Interviewer: The target is a 3-dehydroquinate dehydratase family protein from Lactobacillus iners: MQNYEEIIFNNLEKRKVIINQKTTEPEIIAQALKCNNLSQMMEWRIDYYEHATEIDRLLALNQQIHQQAPQLQILTTFRSQKLGGKTELCSEDAYLNLVELLINFNFGTAIDIELDHTPDRVNDLIKKAKNKHLLIREYHN

The starting nanobody, numbered sequentially, is: QVQLQESGGGLVQAGGSLRLSCAASGSSSRFSAGGWYRQAPGKQREFVAISVSTIIKYAGSVKGRFTISRDNAKNTVYLQMNSLEPEDTAVYYCNVFYGLTSYWGQGTQVTVSA

A model of the two together, with the target as the first chain:
């Protein structure tokens, strides 16, 4: 019934996650509540959210999720369109900026970082995530 | 086209205050988010604060001492820095967003003497 996936974090640690690929705010929140009730880590595929590029709405939705599911462990993932994601961004810079915002605003306890981007920017994001003690899923082709 | 004018930096004694300003021009729309980063010599650029609509986030090291605010009519973001410490010495960079595209100021020096 739930869409489970095993994820390797920090190139070492395996965890099972329930994937949230919902598109609307009520559906995203409902899935988060379900994961919270099951005490299961959720992967939030932000690229499926219909307002994924509207920073104010994305941050407000994140606040609602944390208010309603305060114990939920979240892997936050924006999958770029070139790697099969559902929201096209105008540039690589937009992808990197979005990931940095997810880290800065503490969207989850884990972050997905696509490695196939400008190396210096990717390395800076990994370092920022490590400094915040986030679990990291490094994603590549 | 987008240009950022930063101001308000300088030299101050520990315990003092400074107010940084960053005014955006060259676009007809308002920026969607505005924030501040800083870089001390020999260190990586680090996040300080960001404002997105009514949502504000601070780095832990500045929370309670720094206050970010914005004036949408002037398309300007501010950083009020109180109780300054020598560790706050850095070049401070304004960062604004139009959508997910970000623009950076050229930096303003803040020096806090003991």
């Amino acid at each position: 019934m739930q869409n489970y996936e095993e994820i390797i974090f920090n190139n070492l640690e395996k965890r099972k996650v329930i994937i949230n690929q919902k598109t609307t705010e009520p559906e995203i929140i409902a899935q988060a509540l379900k994961c919270n009730n099951l005490s299961q880590m959720m992967e939030w595929r932000i690229d499926y959210y219909e307002h994924a590029t509207e920073i104010d709405r994305l941050l407000a939705l994140n606040q609602q999720i944390h208010q309603q599911a305060p114990q939920l462990q979240i892997l936050t993932t924006f999958r770029s369109q070139k790697l099969g994601g559902k929201t096209e961004l105008c540039s690589e810079d937009a992808y990197l900026n979005l990931v940095e915002l997810l880290i800065n605003f503490n969207f989850g306890t884990a972050i997905d970082i696509e490695l196939d981007h400008t190396p210096d920017r990717v390395n800076d994001l990994i370092k920022k995530a490590k400094n915040k003690h986030l679990l990291i899923r490094e994603y590549h082709n | 086209q987008v240009q950022l004018q930063e101001s308000g930096g300088g030299l101050v004694q520990a315990g003092g205050s400074l107010r940084l300003s960053c005014a955006a021009s060259g676009s007809s729309s308002r920026f969607s988010a505005g924030g501040w980063y800083r870089q001390a010599p020999g260190k990586q650029r680090e996040f300080v604060a960001i404002s997105v609509s009514t949502i504000i986030k601070y780095a832990g090291s500045v929370k309670g001492r720094f206050t970010i605010s914005r004036d949408n009519a002037k398309n300007t973001v501010y950083l009020q820095m109180n109780s300054l410490e020598p560790e706050d010495t850095a070049v401070y960079y304004c960062n604004v967003f139009y959508g997910l595209t970000s623009y950076w100021g050229q930096g303003t020096q803040v020096t806090v003497s003991a």

Designer: All structures and binding outcomes here are computed predictions, not measurements.

Interviewer: True or false: the binder edit I55->V strengthens predicted binding.

Designer: False; predicted binding gets weaker. In CDR2, the binder's I55 rests against target L59, A60 and Q63. Valine, one carbon shorter, keeps only L59, so the extra reach probably matters. The starting design remains the running best.

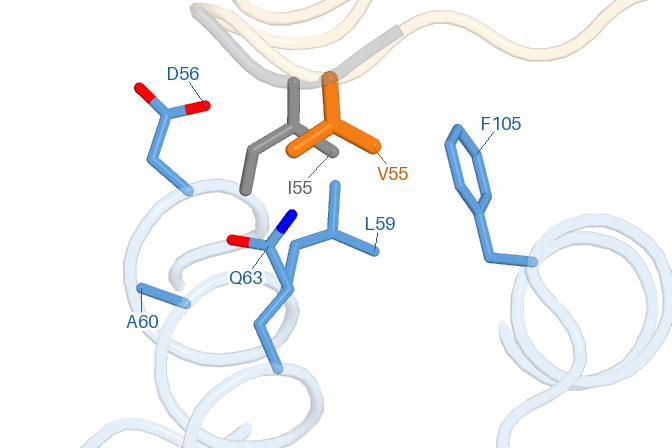
Binder edit I55->V near target L59, A60 and Q63, with the old side chain gray, the new one orange and target residues blue. Only one of the repeated predictions is pictured each time, with dashes for its possible hydrogen bonds; the description keeps to bonds found in a majority of the models.

Interviewer: Would you keep the S32->T/L100->K mutant or drop it?

Designer: Drop it; predicted binding suffers badly, and no reliable pose emerges. The binder's S32, in CDR1, only grazes target I55. Its L100, in CDR3, nestles among target T53, I55, A94 and L98, with a backbone hydrogen bond to N97. Lysine's charge may suit that largely nonpolar pocket poorly, though this mutant cannot separate the edits.

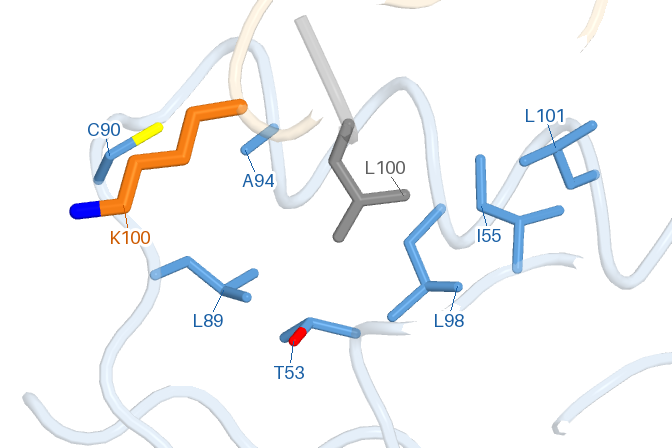
L100->K, laid onto the earlier design's pose, near target T53, I55, A94 and L98.

Interviewer: Is L100->E an upgrade?

Designer: No, a large predicted downgrade, again without a trustworthy pose. This time one edit is responsible. Burying glutamate between target I55 and L98 would strip water from a charged group, a likely cost that leucine avoids.

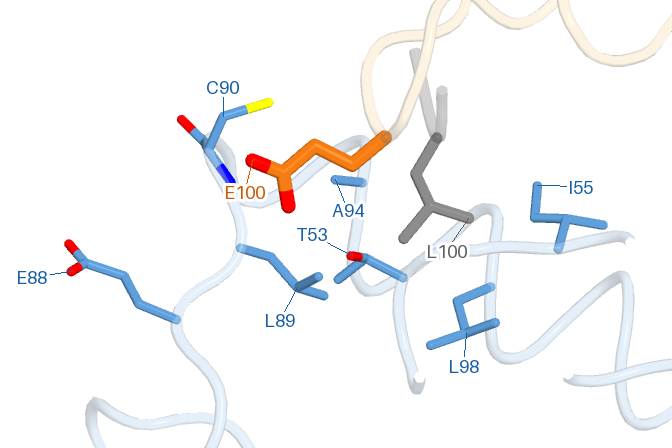
L100->E near target T53, I55, A94 and L98.

Interviewer: Claim: S32->N/L100->I binds better than the running best. Agree or disagree?

Designer: Disagree; it is predicted to bind far worse, with no dependable placement. Isoleucine is as greasy as leucine but branches nearer the backbone, so the pocket may be selective about shape. The asparagine at binder position 32 could also contribute.

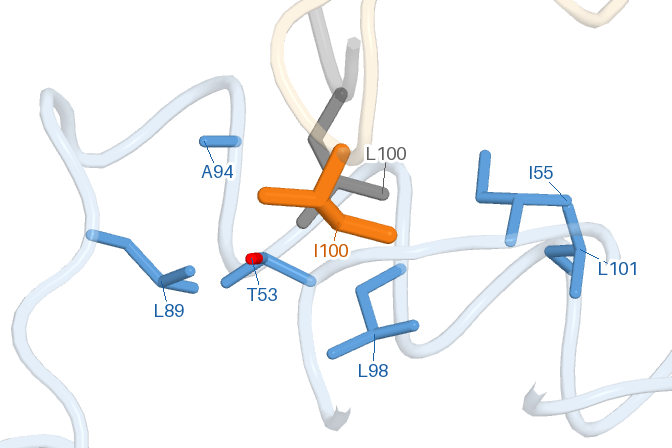
L100->I near target T53, I55, A94 and L98.

Interviewer: Does V52->D/L100->V strengthen the binder's hold?

Designer: No, predicted binding gets much weaker and the pose becomes uncertain. The binder's V52, in CDR2, lies against target I55, D56, L59 and F105. Aspartate would bring negative charge beside that greasy patch and its acidic D56, while valine at 100 would reach less far than leucine. Either could hurt.

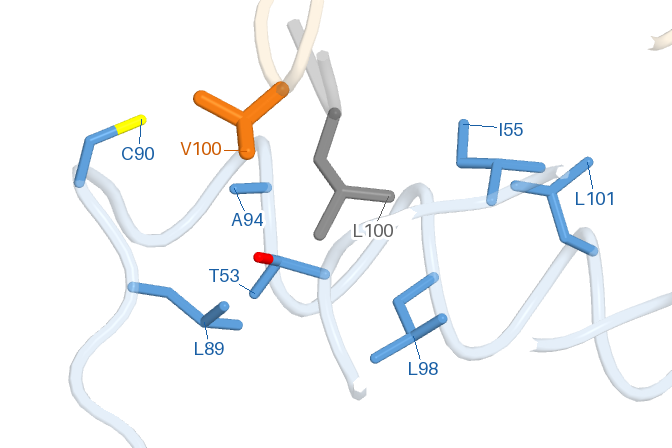
L100->V, laid onto the earlier design's pose, near target T53, I55, A94 and L98.

Interviewer: True or false: F97->L strengthens predicted binding.

Designer: True, predicted binding improves, and this becomes the running best. In CDR3, phenylalanine touches target I55, N97 and L101; leucine keeps the latter two. Binder Q44 also stops packing against target K127, and binder I55 leaves target A60. Those losses don't explain the gain.

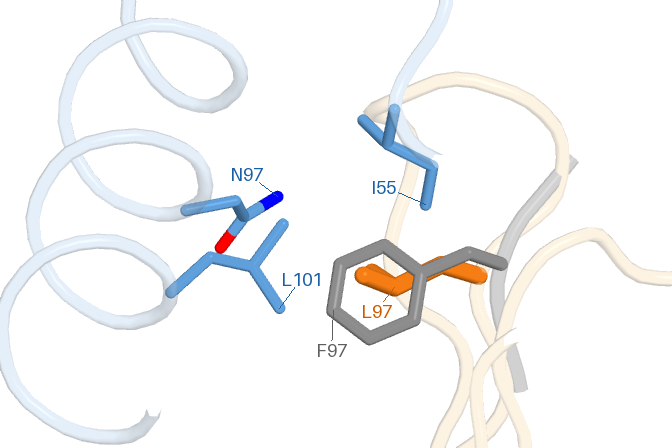
F97->L near target I55, N97 and L101.

Interviewer: Would you keep A33->I/L100->H or drop it?

Designer: Drop it; predicted binding falls sharply, leaving no credible pose. The binder's A33, in CDR1, has no consistent target contact, so isoleucine might crowd the binder itself. Histidine would put a polar ring in leucine's pocket. The effects can't be separated.

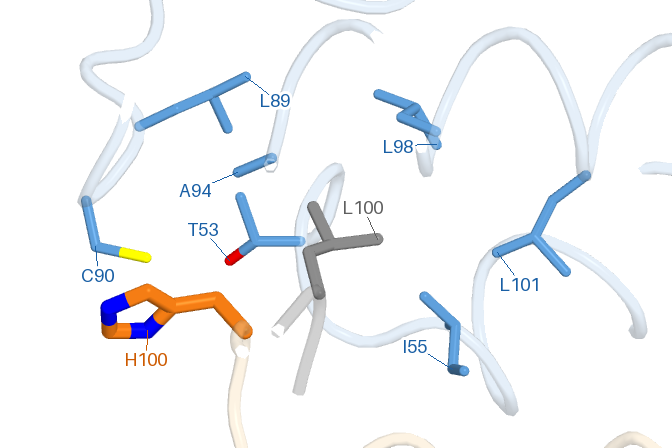
L100->H, laid onto the earlier design's pose, near target T53, I55, A94 and L98.

Interviewer: Is S32->T/S102->L an upgrade?

Designer: No, a steep predicted downgrade, with no convincing pose. In the running best, binder S32 rests on target I55, and S102, in CDR3, brushes target N97, its hydrogen-bond partner in the starting design. Leucine replaces that hydroxyl with greasy bulk, but this mutant alone can't assign blame.

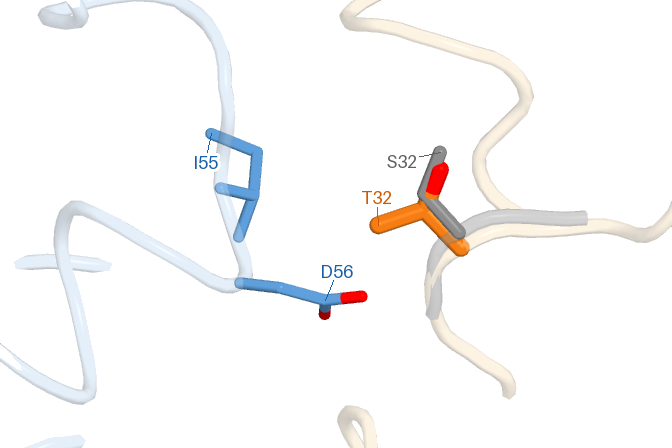
S32->T near target I55 and D56.

Interviewer: Claim: A33->R/V52->L binds better than the running best. Agree or disagree?

Designer: Disagree; predicted binding is far worse, and the binder finds no reliable placement. Arginine adds bulk and charge where alanine has no lasting contact. Leucine may overfill valine's space against target I55, D56, L59 and F105. Crowding is plausible at either position.

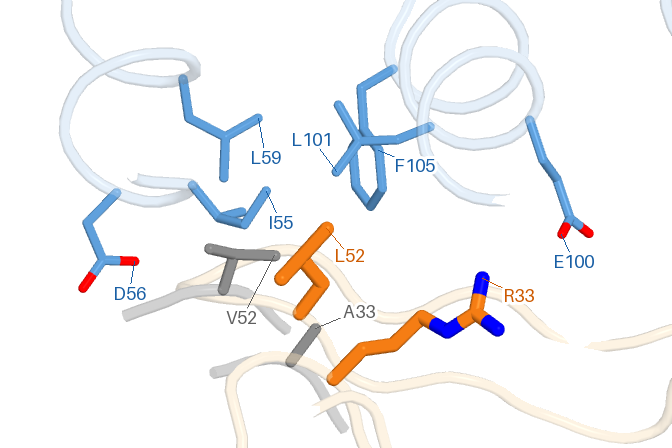
A33->R/V52->L near target I55, D56, L59, E100, L101 and F105.

Interviewer: Does S32->T alone strengthen the hold?

Designer: No, predicted binding stays roughly where it was, so serine stays. Both side chains lean on target I55. That points to S102->L, alone or in combination, as the trouble in S32->T/S102->L.

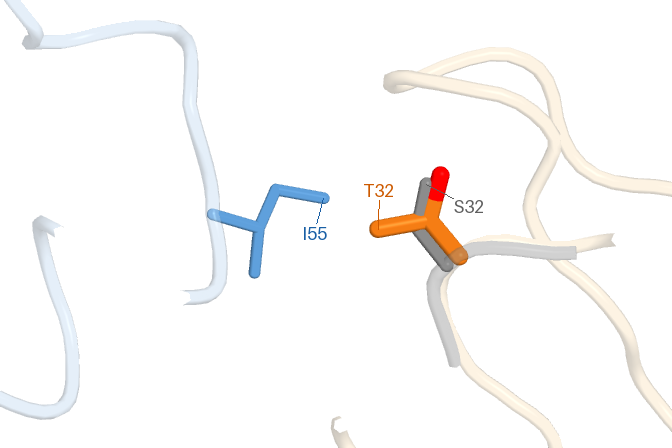
S32->T beside target I55.

Interviewer: True or false: I56->E/K57->R strengthens predicted binding.

Designer: True, predicted binding improves, and both CDR2 edits join the running best. Binder position 56 has no persistent target contact before or after. Arginine lies against target F105 as lysine does, while binder V52 loses touch with target D56. Arginine's flat tip may suit the aromatic ring, and glutamate may suit an exposed spot, but neither earns separate credit.

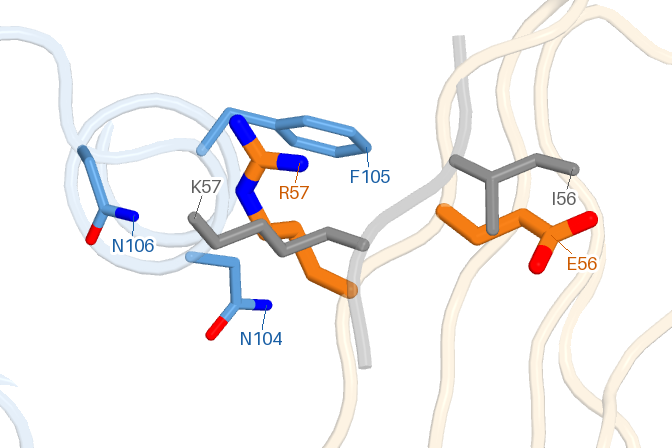
I56->E/K57->R near target N104, F105 and N106.

Interviewer: Would you keep S53->G/G99->I or drop it?

Designer: Drop it; predicted binding suffers greatly. Binder position 53, in CDR2, gives up its faint contact with target D56. In CDR3, glycine 99 skims target I55, and isoleucine adds only a light touch on T53. The binder's framework F47 also leaves target N104. Adding one glycine and removing another may reshape both loops.

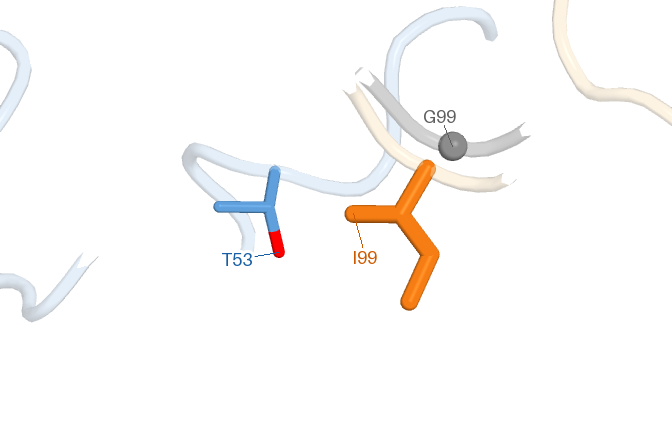
G99->I near target T53.

Interviewer: Is the reversal L97->F an upgrade?

Designer: No, a large predicted downgrade, so leucine stays. Here leucine packs only against target L101, whereas phenylalanine also reaches I55 and N97. The contacts don't account for the drop; touching more of the target need not mean a better fit.

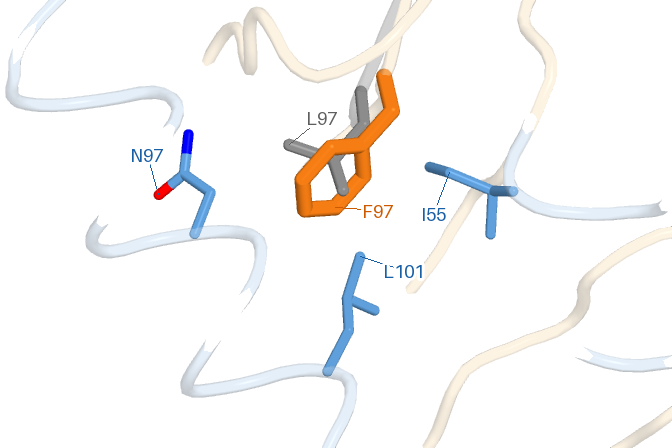
L97->F near target I55, N97 and L101.

Interviewer: Claim: S32->H/V52->A binds better than the running best. Agree or disagree?

Designer: Agree, it is predicted to bind better and becomes the running best. Histidine grazes target I55 and D56, just as serine does here. Alanine keeps target F105 but gives up I55 and L59, and binder L97 loses target L101. Meanwhile, the binder's framework gains hydrogen bonds, from Y37 to target N104 and from Q44 to target K127. A smaller residue 52 may let the binder settle differently, though neither edit is tested alone.

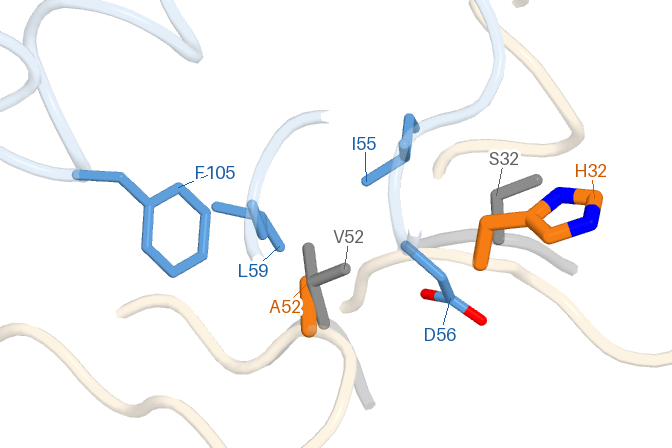
S32->H/V52->A near target I55, D56, L59 and F105.

Interviewer: Does H32->V/L97->F strengthen the hold?

Designer: No, predicted binding stays about level, and neither edit is kept. Valine sits more firmly on target I55 but loses histidine's brush with D56. Binder position 97 trades target I55 for L101 while keeping N97. Phenylalanine's penalty may depend on its neighbors, or valine may offset it.

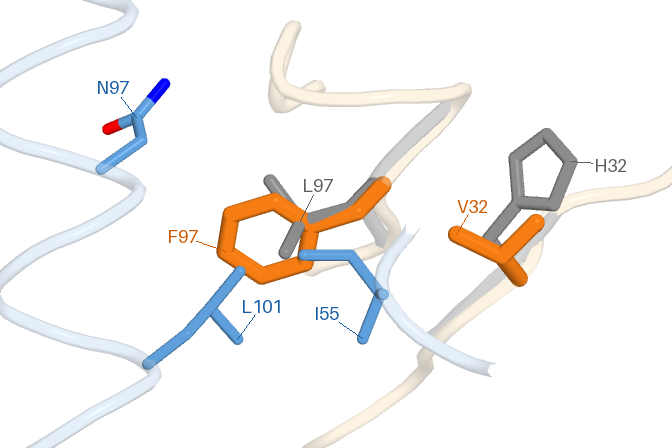
H32->V/L97->F near target I55, N97 and L101.

Interviewer: Which design is best overall?

Designer: The one carrying S32->H/V52->A/I56->E/K57->R/F97->L, predicted to bind far better than the start, with a confidently modelled interface.

Its sequence is: QVQLQESGGGLVQAGGSLRLSCAASGSSSRFHAGGWYRQAPGKQREFVAISASTIERYAGSVKGRFTISRDNAKNTVYLQMNSLEPEDTAVYYCNVLYGLTSYWGQGTQVTVSA

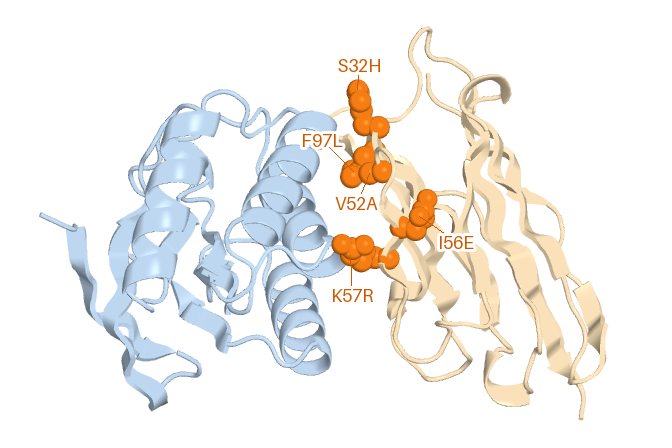
The final complex, with the target pale blue, the binder pale orange and side chains that differ from the start as orange spheres.

Interviewer: What does this target want from a binder?

Designer: The predictions favor well-fitted nonpolar side chains with polar contacts alongside. Keep binder L100 in the pocket of target T53, I55, A94 and L98, its backbone bonded to target N97. Every mutant replacing it fares far worse, though only glutamate is tested alone. At binder 97, leucine is the safer choice over phenylalanine.

Around target F105, the favored arrangement is binder I50, a small A52, R57 and I55, which also reaches target L59 and Q63. Binder S53 rests on target D56. The framework takes part too: Y37 hydrogen-bonds to target E100 and N104, Q44 bonds to K127, and F47 lies against N104.

On the binder, avoid charge at 100 and shortening I55. The paired edits also suggest caution with bulk at 33, 52, 99 and 102, acid at 52, and glycine at 53.